# Exploring a minibinder's interface with a phage protein

The target is a phage protein, or possibly one domain of it: MSTKKVFTAEEAEEIGEKLGIKWDKFDVEQFRMGLDVELEHGTVDPNTNVTNDDPLTTGKIALAHLNEFPDYYTRLYAMEEEAEKVWEGK

The starting design is a 92-residue minibinder: SEEEEARRRLRRVLEMKRELIRILEENAARMDRVELAIELYHLRREERIVEFILEHGGLESYRRALEQAEPILEHHIRKVIRMLREARRRAQ

Structure prediction before any mutation:
């Protein structure tokens, strides 16, 4: 039920800088979380692979979400944490 | 009870996500393939999370989930409406 941690803060910052992110609406950690989540649109599922795991393409998907809803990934992770607590029996 | 009310609210969130999924599936041929795949993936992932919490959680789990799930649902509603508008423009 949880997204694997793949990208470091340093990698996320580098990708974000290449995409022109100014860090004024959301920070590097929110973007890093987005990169991890959106990696699911890569080679993990050949039927839905649209990024081929390319970091810049993955980052563009995350950026599009964050531009519309800056705390989307923070909220998604909170829901995943709640599900994990329920799974563990609390 | 508070628990019944919280559960009903969270169930409504689940039902609305399912409706958004149906809307996207019904209109799939008129939508951008990549944008559609991404939105369906997120809605289906979130649907499974909410479904799991409803089946196995209690009052506090429902409350914490609602705090996050309702703003997320609003975001998806706006996004699906925008995608439908874009689909109409392409059909013209």
């Amino acid at each position: 039920m949880s997204t694997k941690k793949v990208f470091t803060a340093e990698e996320a910052e580098e990708i974000g800088e290449k995409l022109g992110i100014k860090w004024d609406k959301f920070d590097v950690e929110q973007f890093r979380m987005g990169l991890d989540v959106e990696l699911e649109h890569g080679t993990v599922d050949p039927n839905t692979n649209v990024t081929n795991d390319d970091p810049l393409t993955t980052g563009k998907i995350a950026l599009a979400h964050l531009n519309e809803f800056p705390d989307y990934y923070t909220r998604l992770y909170a829901m995943e944490e709640e599900a994990e607590k329920v799974w563990e029996g609390k | 009870s508070e628990e019944e009310e919280a559960r009903r609210r969270l169930r409504r969130v689940l039902e609305m996500k399912r409706e958004l999924i149906r809307i996207l599936e019904e209109n799939a041929a008129r939508m951008d393939r990549v944008e559609l795949a991404i939105e369906l993936y997120h809605l289906r992932r979130e649907e499974r999370i909410v479904e799991f919490i409803l089946e196995h959680g209690g009052l506090e789990s429902y409350r914490r989930a609602l705090e996050q799930a309702e703003p997320i649902l609003e975001h998806h509603i706006r996004k699906v409406i925008r995608m439908l508008r874009e689909a109409r423009r392409r059909a013209q």

The site is mostly helical. The binder's second helix runs from the target's V50 and H41, past Y72 and M79, to V86 and W87. Its third helix lies alongside, meeting the target's E82, M79, R75, F69 and H65. The surface thus mixes nonpolar side chains with charged ones.

All structures and outcomes here are computed rather than measured, with each effect judged by comparing predicted interfaces. Each round makes one mutation in the current lead, the best binder design so far.

## 1. A69L

What happens when A69, on the binder's third helix, grows into leucine? A69L is expected to hurt, so the starting design remains the current lead. Both side chains touch the target's M79, while elsewhere binder H75 gains contact with target E68 and binder I53 loses target E82. Leucine may be too bulky here, nudging the helices out of position.

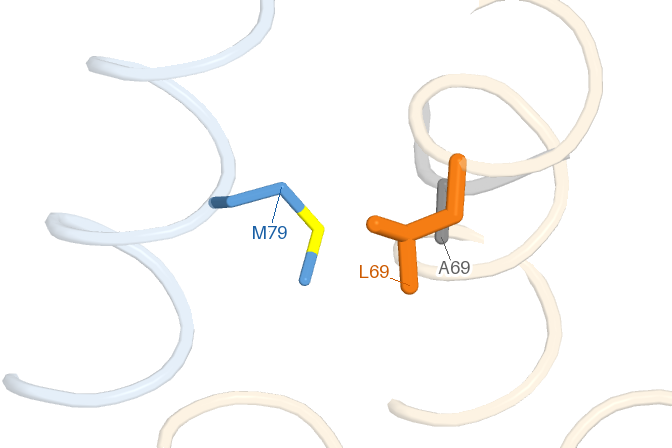
A69L is shown with the old side chain in gray, the new one in orange and the target's M79 in blue. The close-ups each come from a single predicted structure, whose polar contacts are dashed; the text goes by what most predictions agree on, which may be fewer bonds.

## 2. A65I

How does isoleucine fare in place of A65, a turn earlier on that helix? A65I scores above the current lead and is carried forward. Alanine reaches only the target's M79, whereas isoleucine also rests against E82, and binder I53 now meets target V86. The branched side chain probably fills spare room between the methionine and the glutamate's carbon stem.

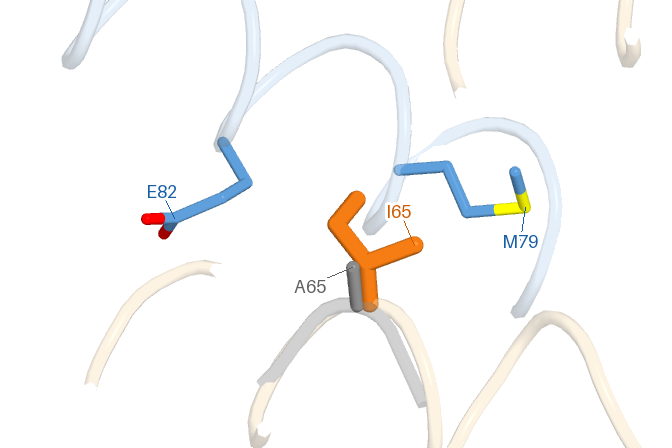
A65I is shown with the target's M79 and E82.

## 3. Q68N

Does it matter if the binder's Q68 is shortened to asparagine? Q68N scores about level with the current lead and is not kept. The shorter amide retains the hydrogen bond to target R75 and the packing against R75 and M79. It gives up target A78, which suggests that this contact contributes little.

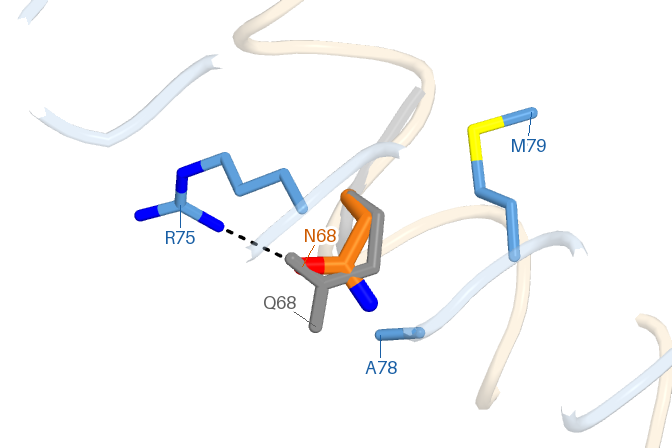
Q68N is shown with the target's R75, A78 and M79.

## 4. H56M

What does methionine do in place of H56, on the binder's second helix? H56M is expected to make little difference, and histidine stays. Both lie against the target's K90, but only histidine forms a hydrogen bond with it. That bond, to the target's terminal residue, appears dispensable.

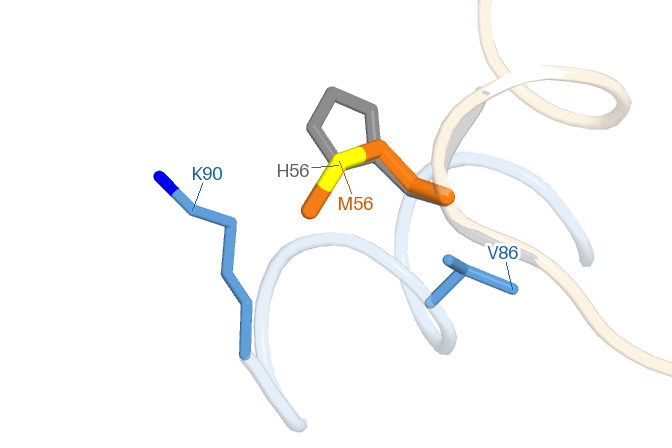
H56M appears beside the target's V86 and K90.

## 5. Y41F

What if the binder's Y41 loses its hydroxyl group? Y41F scores much like the current lead, which is retained. Either ring sits against the target's E40 and H41, and with phenylalanine, binder R45 also touches target L76. The tyrosine's hydrogen bond to E40 in the starting design is already absent from the current lead, so the hydroxyl may have little to offer.

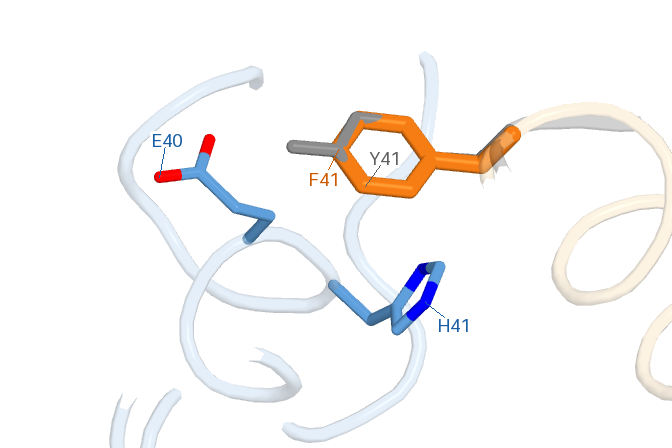
Y41F is drawn with the target's E40 and H41.

## 6. I49Y

How does the interface respond to tyrosine at the binder's I49? I49Y is expected neither to help nor to hurt, and is set aside. Tyrosine preserves the packing against target M79 and E80, adding hydrogen bonds to E80 and the backbone of target M1. However, binder I65 loses target E82, and binder K79 loses its hydrogen bond to target H65. The gains and losses may cancel.

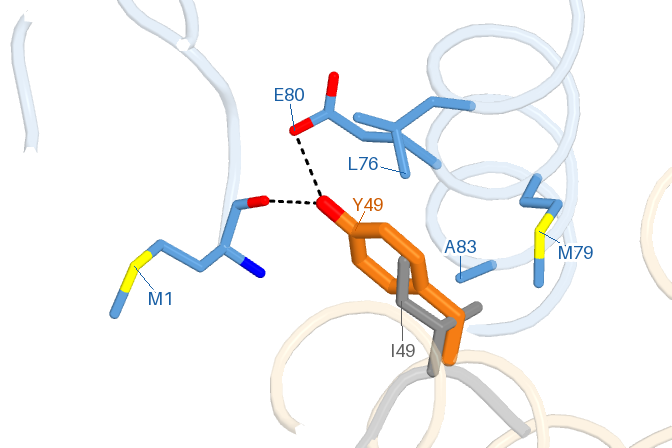
I49Y is shown among the target's M1, L76, M79, E80 and A83.

## 7. I65Y

And what does tyrosine do at the binder's I65? I65Y scores far below the current lead, so isoleucine stays. Tyrosine touches target M79 but no longer E82. Binder P71 and I72 pick up contacts, yet binder H42 parts from target H65 and Y72, losing its hydrogen bond to the latter. Position 65 seems to have room for more than alanine, but not for a large ring that disturbs distant contacts.

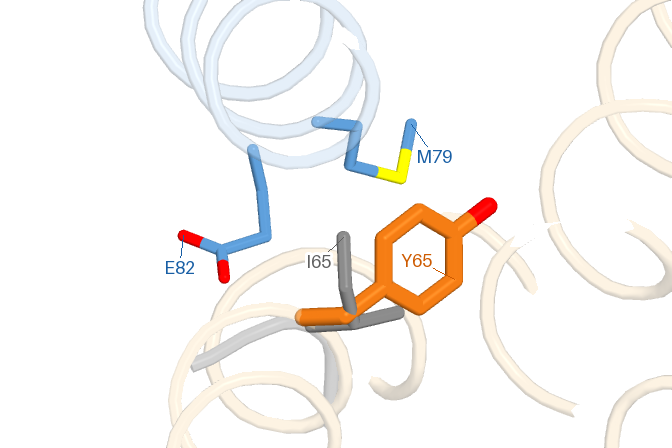
I65Y appears with the target's M79 and E82.

## 8. V34A

What follows from trimming the binder's V34 to alanine? V34A comes out about even, and valine is retained. Alanine still touches V50 in a target loop, so valine's extra methyl groups apparently add little at this end of the interface.

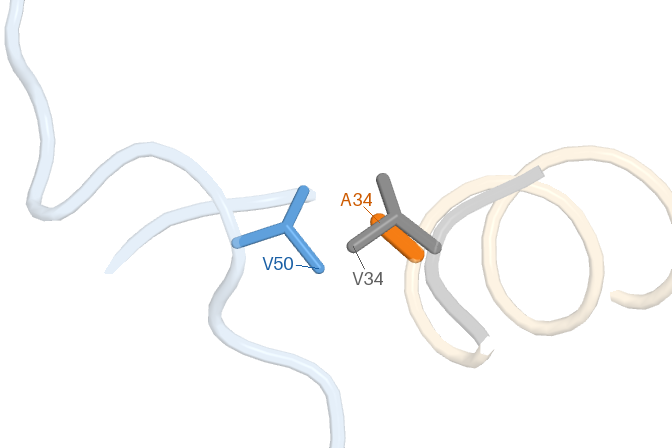
V34A is shown beside the target's V50.

## 9. A37Q

How does glutamine compare with A37, a turn further along the binder's second helix? A37Q is expected to help and becomes part of the current lead. Alanine only grazes target H41, while glutamine reaches target T48, resting against it and hydrogen bonding to its backbone. Binder E46 also gains packing against target Y72. Loops often leave backbone groups free to pair, which may be why a long amide suits this spot.

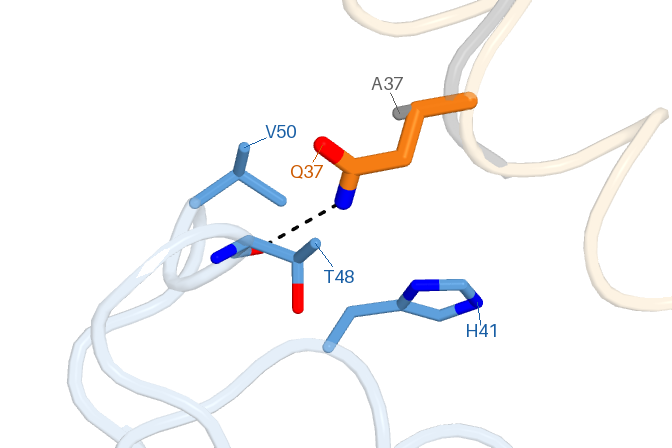
A37Q is drawn with the target's H41, T48 and V50.

## 10. Q68N

With Q37 now in the binder, how does Q68N fare? It again scores about level with the current lead and is left out. As before, asparagine holds on to target R75 and M79, hydrogen bond included, and lets go of A78. The two binder positions appear to act independently.

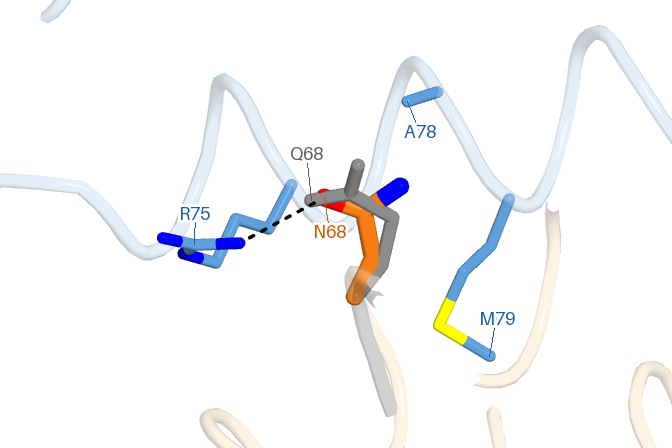
Q68N appears with the target's R75, A78 and M79.

## 11. H56V

What happens when the binder's H56 becomes valine? No real change is expected from H56V, so histidine remains. In the current lead, histidine merely brushes target V86. Valine settles against both V86 and K90, while binder I53 loses target E82. With histidine, methionine and valine performing alike, this edge position looks permissive.

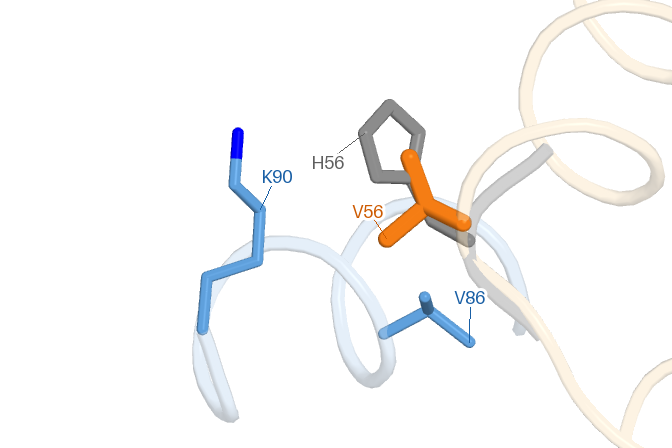
H56V is shown with the target's V86 and K90.

## 12. F52V

What is the effect of exchanging the binder's F52 for the smaller valine? F52V scores close to the current lead and is not adopted. Phenylalanine covers target A83, V86 and W87, and valine keeps A83 and W87. Binder E46 stops packing against target Y72, but binder H56 now meets W87, perhaps making up for some of the missing ring.

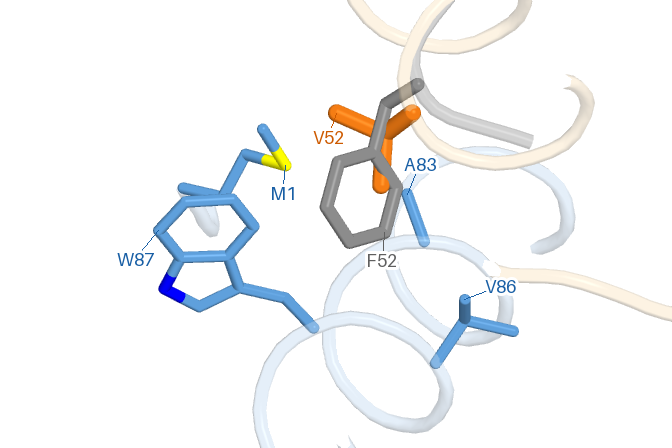
F52V is drawn among the target's M1, A83, V86 and W87.

## 13. R45I

What if nonpolar isoleucine replaces the binder's charged R45? R45I is expected to be roughly neutral, and arginine stays. Arginine hydrogen bonds to target T3, touches L76 and forms a salt bridge with E80, whereas isoleucine hardly reaches E80. The contacts do not explain why losing so much costs so little.

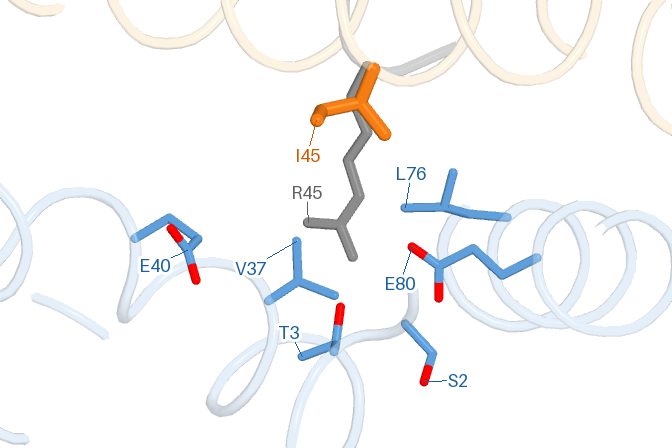
R45I is shown with the target's S2, T3, V37, E40, L76 and E80.

## 14. P71D

How does aspartate fare at the binder's P71, opposite target R75? P71D scores below the current lead and is dropped. Aspartate keeps proline's contact with R75 and adds a salt bridge. Elsewhere, binder S61 and H75 gain contacts, but binder H42 and E46 lose packing against target Y72, and binder I53 leaves target V86. These shifts, or the cost of stripping water from a charge, may outweigh the new pairing.

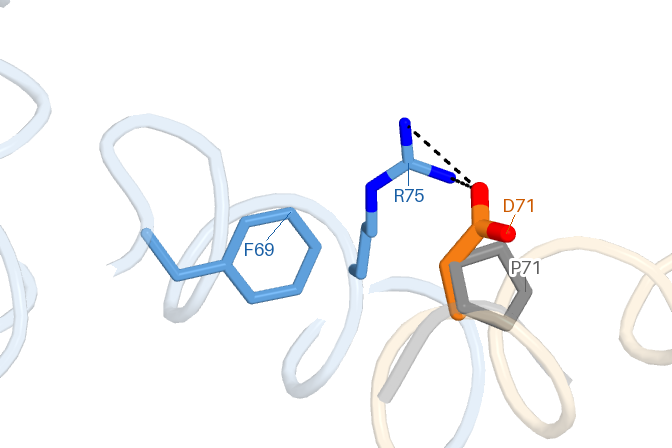
P71D appears beside the target's F69 and R75.

## 15. M31L

Does it matter whether M31, in a binder loop, becomes leucine? M31L scores on a par with the current lead, which stands. Neither side chain makes lasting contact with the target, the likely reason the exchange has so little effect.

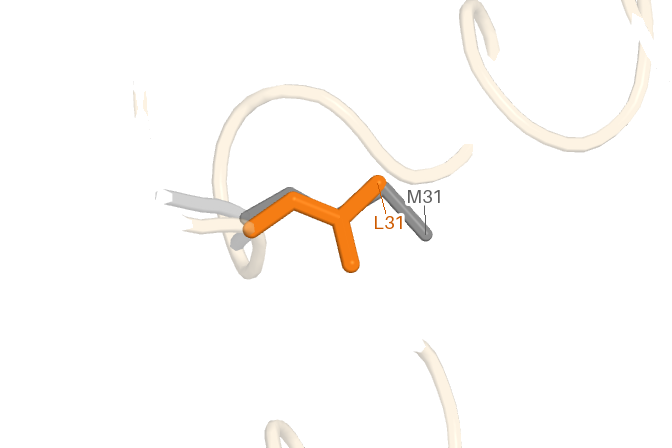
M31L is shown with no target residue near enough to draw.

## 16. H75F

What does phenylalanine do in place of H75, on the binder's third helix? H75F scores above the current lead and is carried forward. Histidine rests only against target F69, while phenylalanine also meets target H65, E68 and Y72. Binder E46 does lose its packing against Y72, but the larger, nonpolar ring probably fits this aromatic patch well enough to outweigh that.

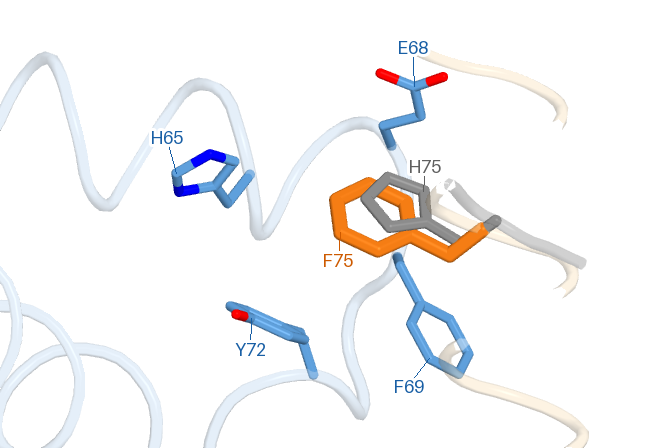
H75F is drawn among the target's H65, E68, F69 and Y72.

## 17. R64N

What happens when the binder's R64 gives way to uncharged asparagine? R64N is expected to change little and is not kept. Both residues lie against target E82, with a hydrogen bond taking over from arginine's salt bridge. A neutral polar partner seems to serve about as well as a charged one.

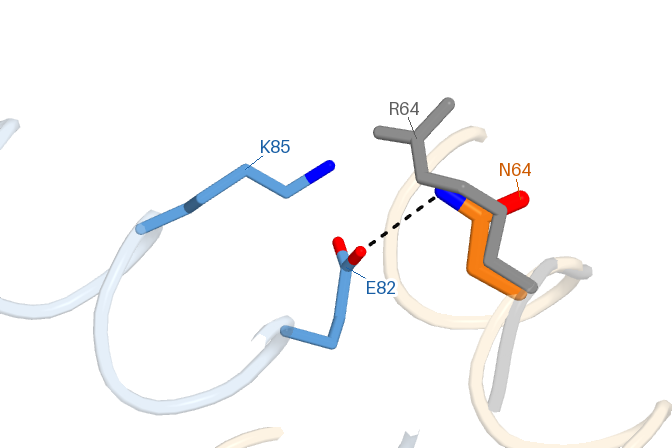
R64N is shown with the target's E82 and K85.

## 18. Q68E

How does a negative charge at the binder's Q68 affect the design? Q68E roughly ties with the current lead, so glutamine stays. Glutamate touches the same target residues, R75, A78 and M79, and pairs with R75 through a salt bridge. Glutamine, asparagine and glutamate all give that arginine a polar partner, which may be why they score alike.

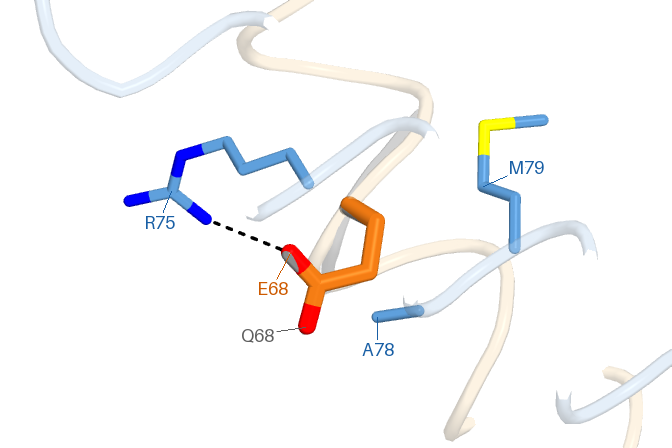
Q68E appears with the target's R75, A78 and M79.

## 19. V50R

What does arginine do at V50, on the binder's second helix? V50R is expected to hurt, and valine is retained. Valine scarcely reaches target M79, while arginine lies against it. Binder I72 also gains M79, but binder A69 loses it and binder I49 loses target E80. The long, charged side chain may disrupt the nonpolar packing around the methionine.

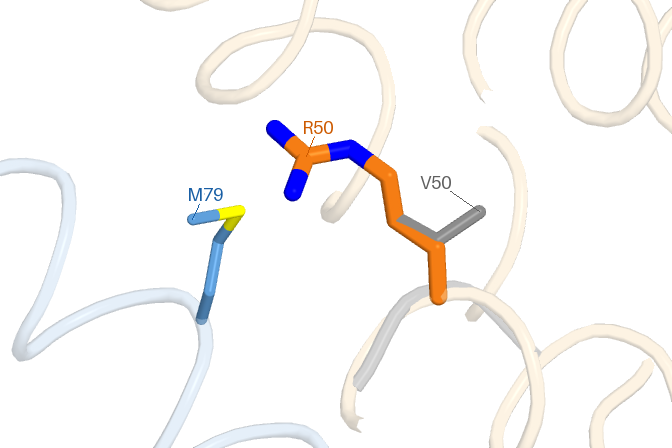
V50R is shown beside the target's M79.

## What this target wants from a binder

The best design of the series carries A37Q+A65I+H75F and scores far above the start, with a confidently predicted interface: SEEEEARRRLRRVLEMKRELIRILEENAARMDRVELQIELYHLRREERIVEFILEHGGLESYRRILEQAEPILEFHIRKVIRMLREARRRAQ

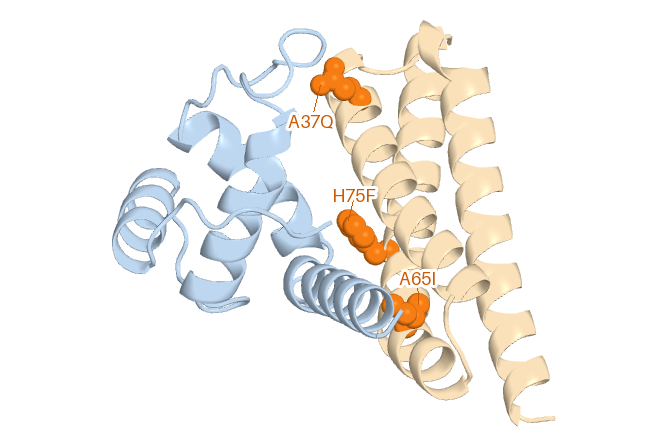
The whole final complex shows the target in pale blue, the binder in pale orange and the side chains that differ from the start as orange spheres.

The predictions favor a medium-sized, branched nonpolar residue at binder position 65, against target M79 and E82. At position 75 they favor a nonpolar aromatic ring, set among target H65, E68, F69 and Y72. At position 37 they favor a polar side chain long enough to hydrogen bond to the backbone of target T48.

Other positions support these in the modelled complex. Binder I49, I53 and A69 cover the target helix from M79 to V86, binder I38 and Y41 meet target H41, and binder H42, E46 and I72 surround target Y72. Binder I38, H42, E46, I53 and I72 are never mutated, so their importance is inferred from contacts alone. Binder positions 31, 34, 41, 45, 49, 52, 56, 64 and 68 tolerate the replacements tried, one at a time, without improving.

The predictions disfavor what looks like crowding around target M79: leucine at binder position 69, arginine at 50 and especially tyrosine at 65. They also give no reward for new salt bridges to target R75, since glutamate at binder position 68 changes little and aspartate at 71 is expected to hurt. Overall, they favor side chains that fit the available space while leaving most of the surrounding interface in place.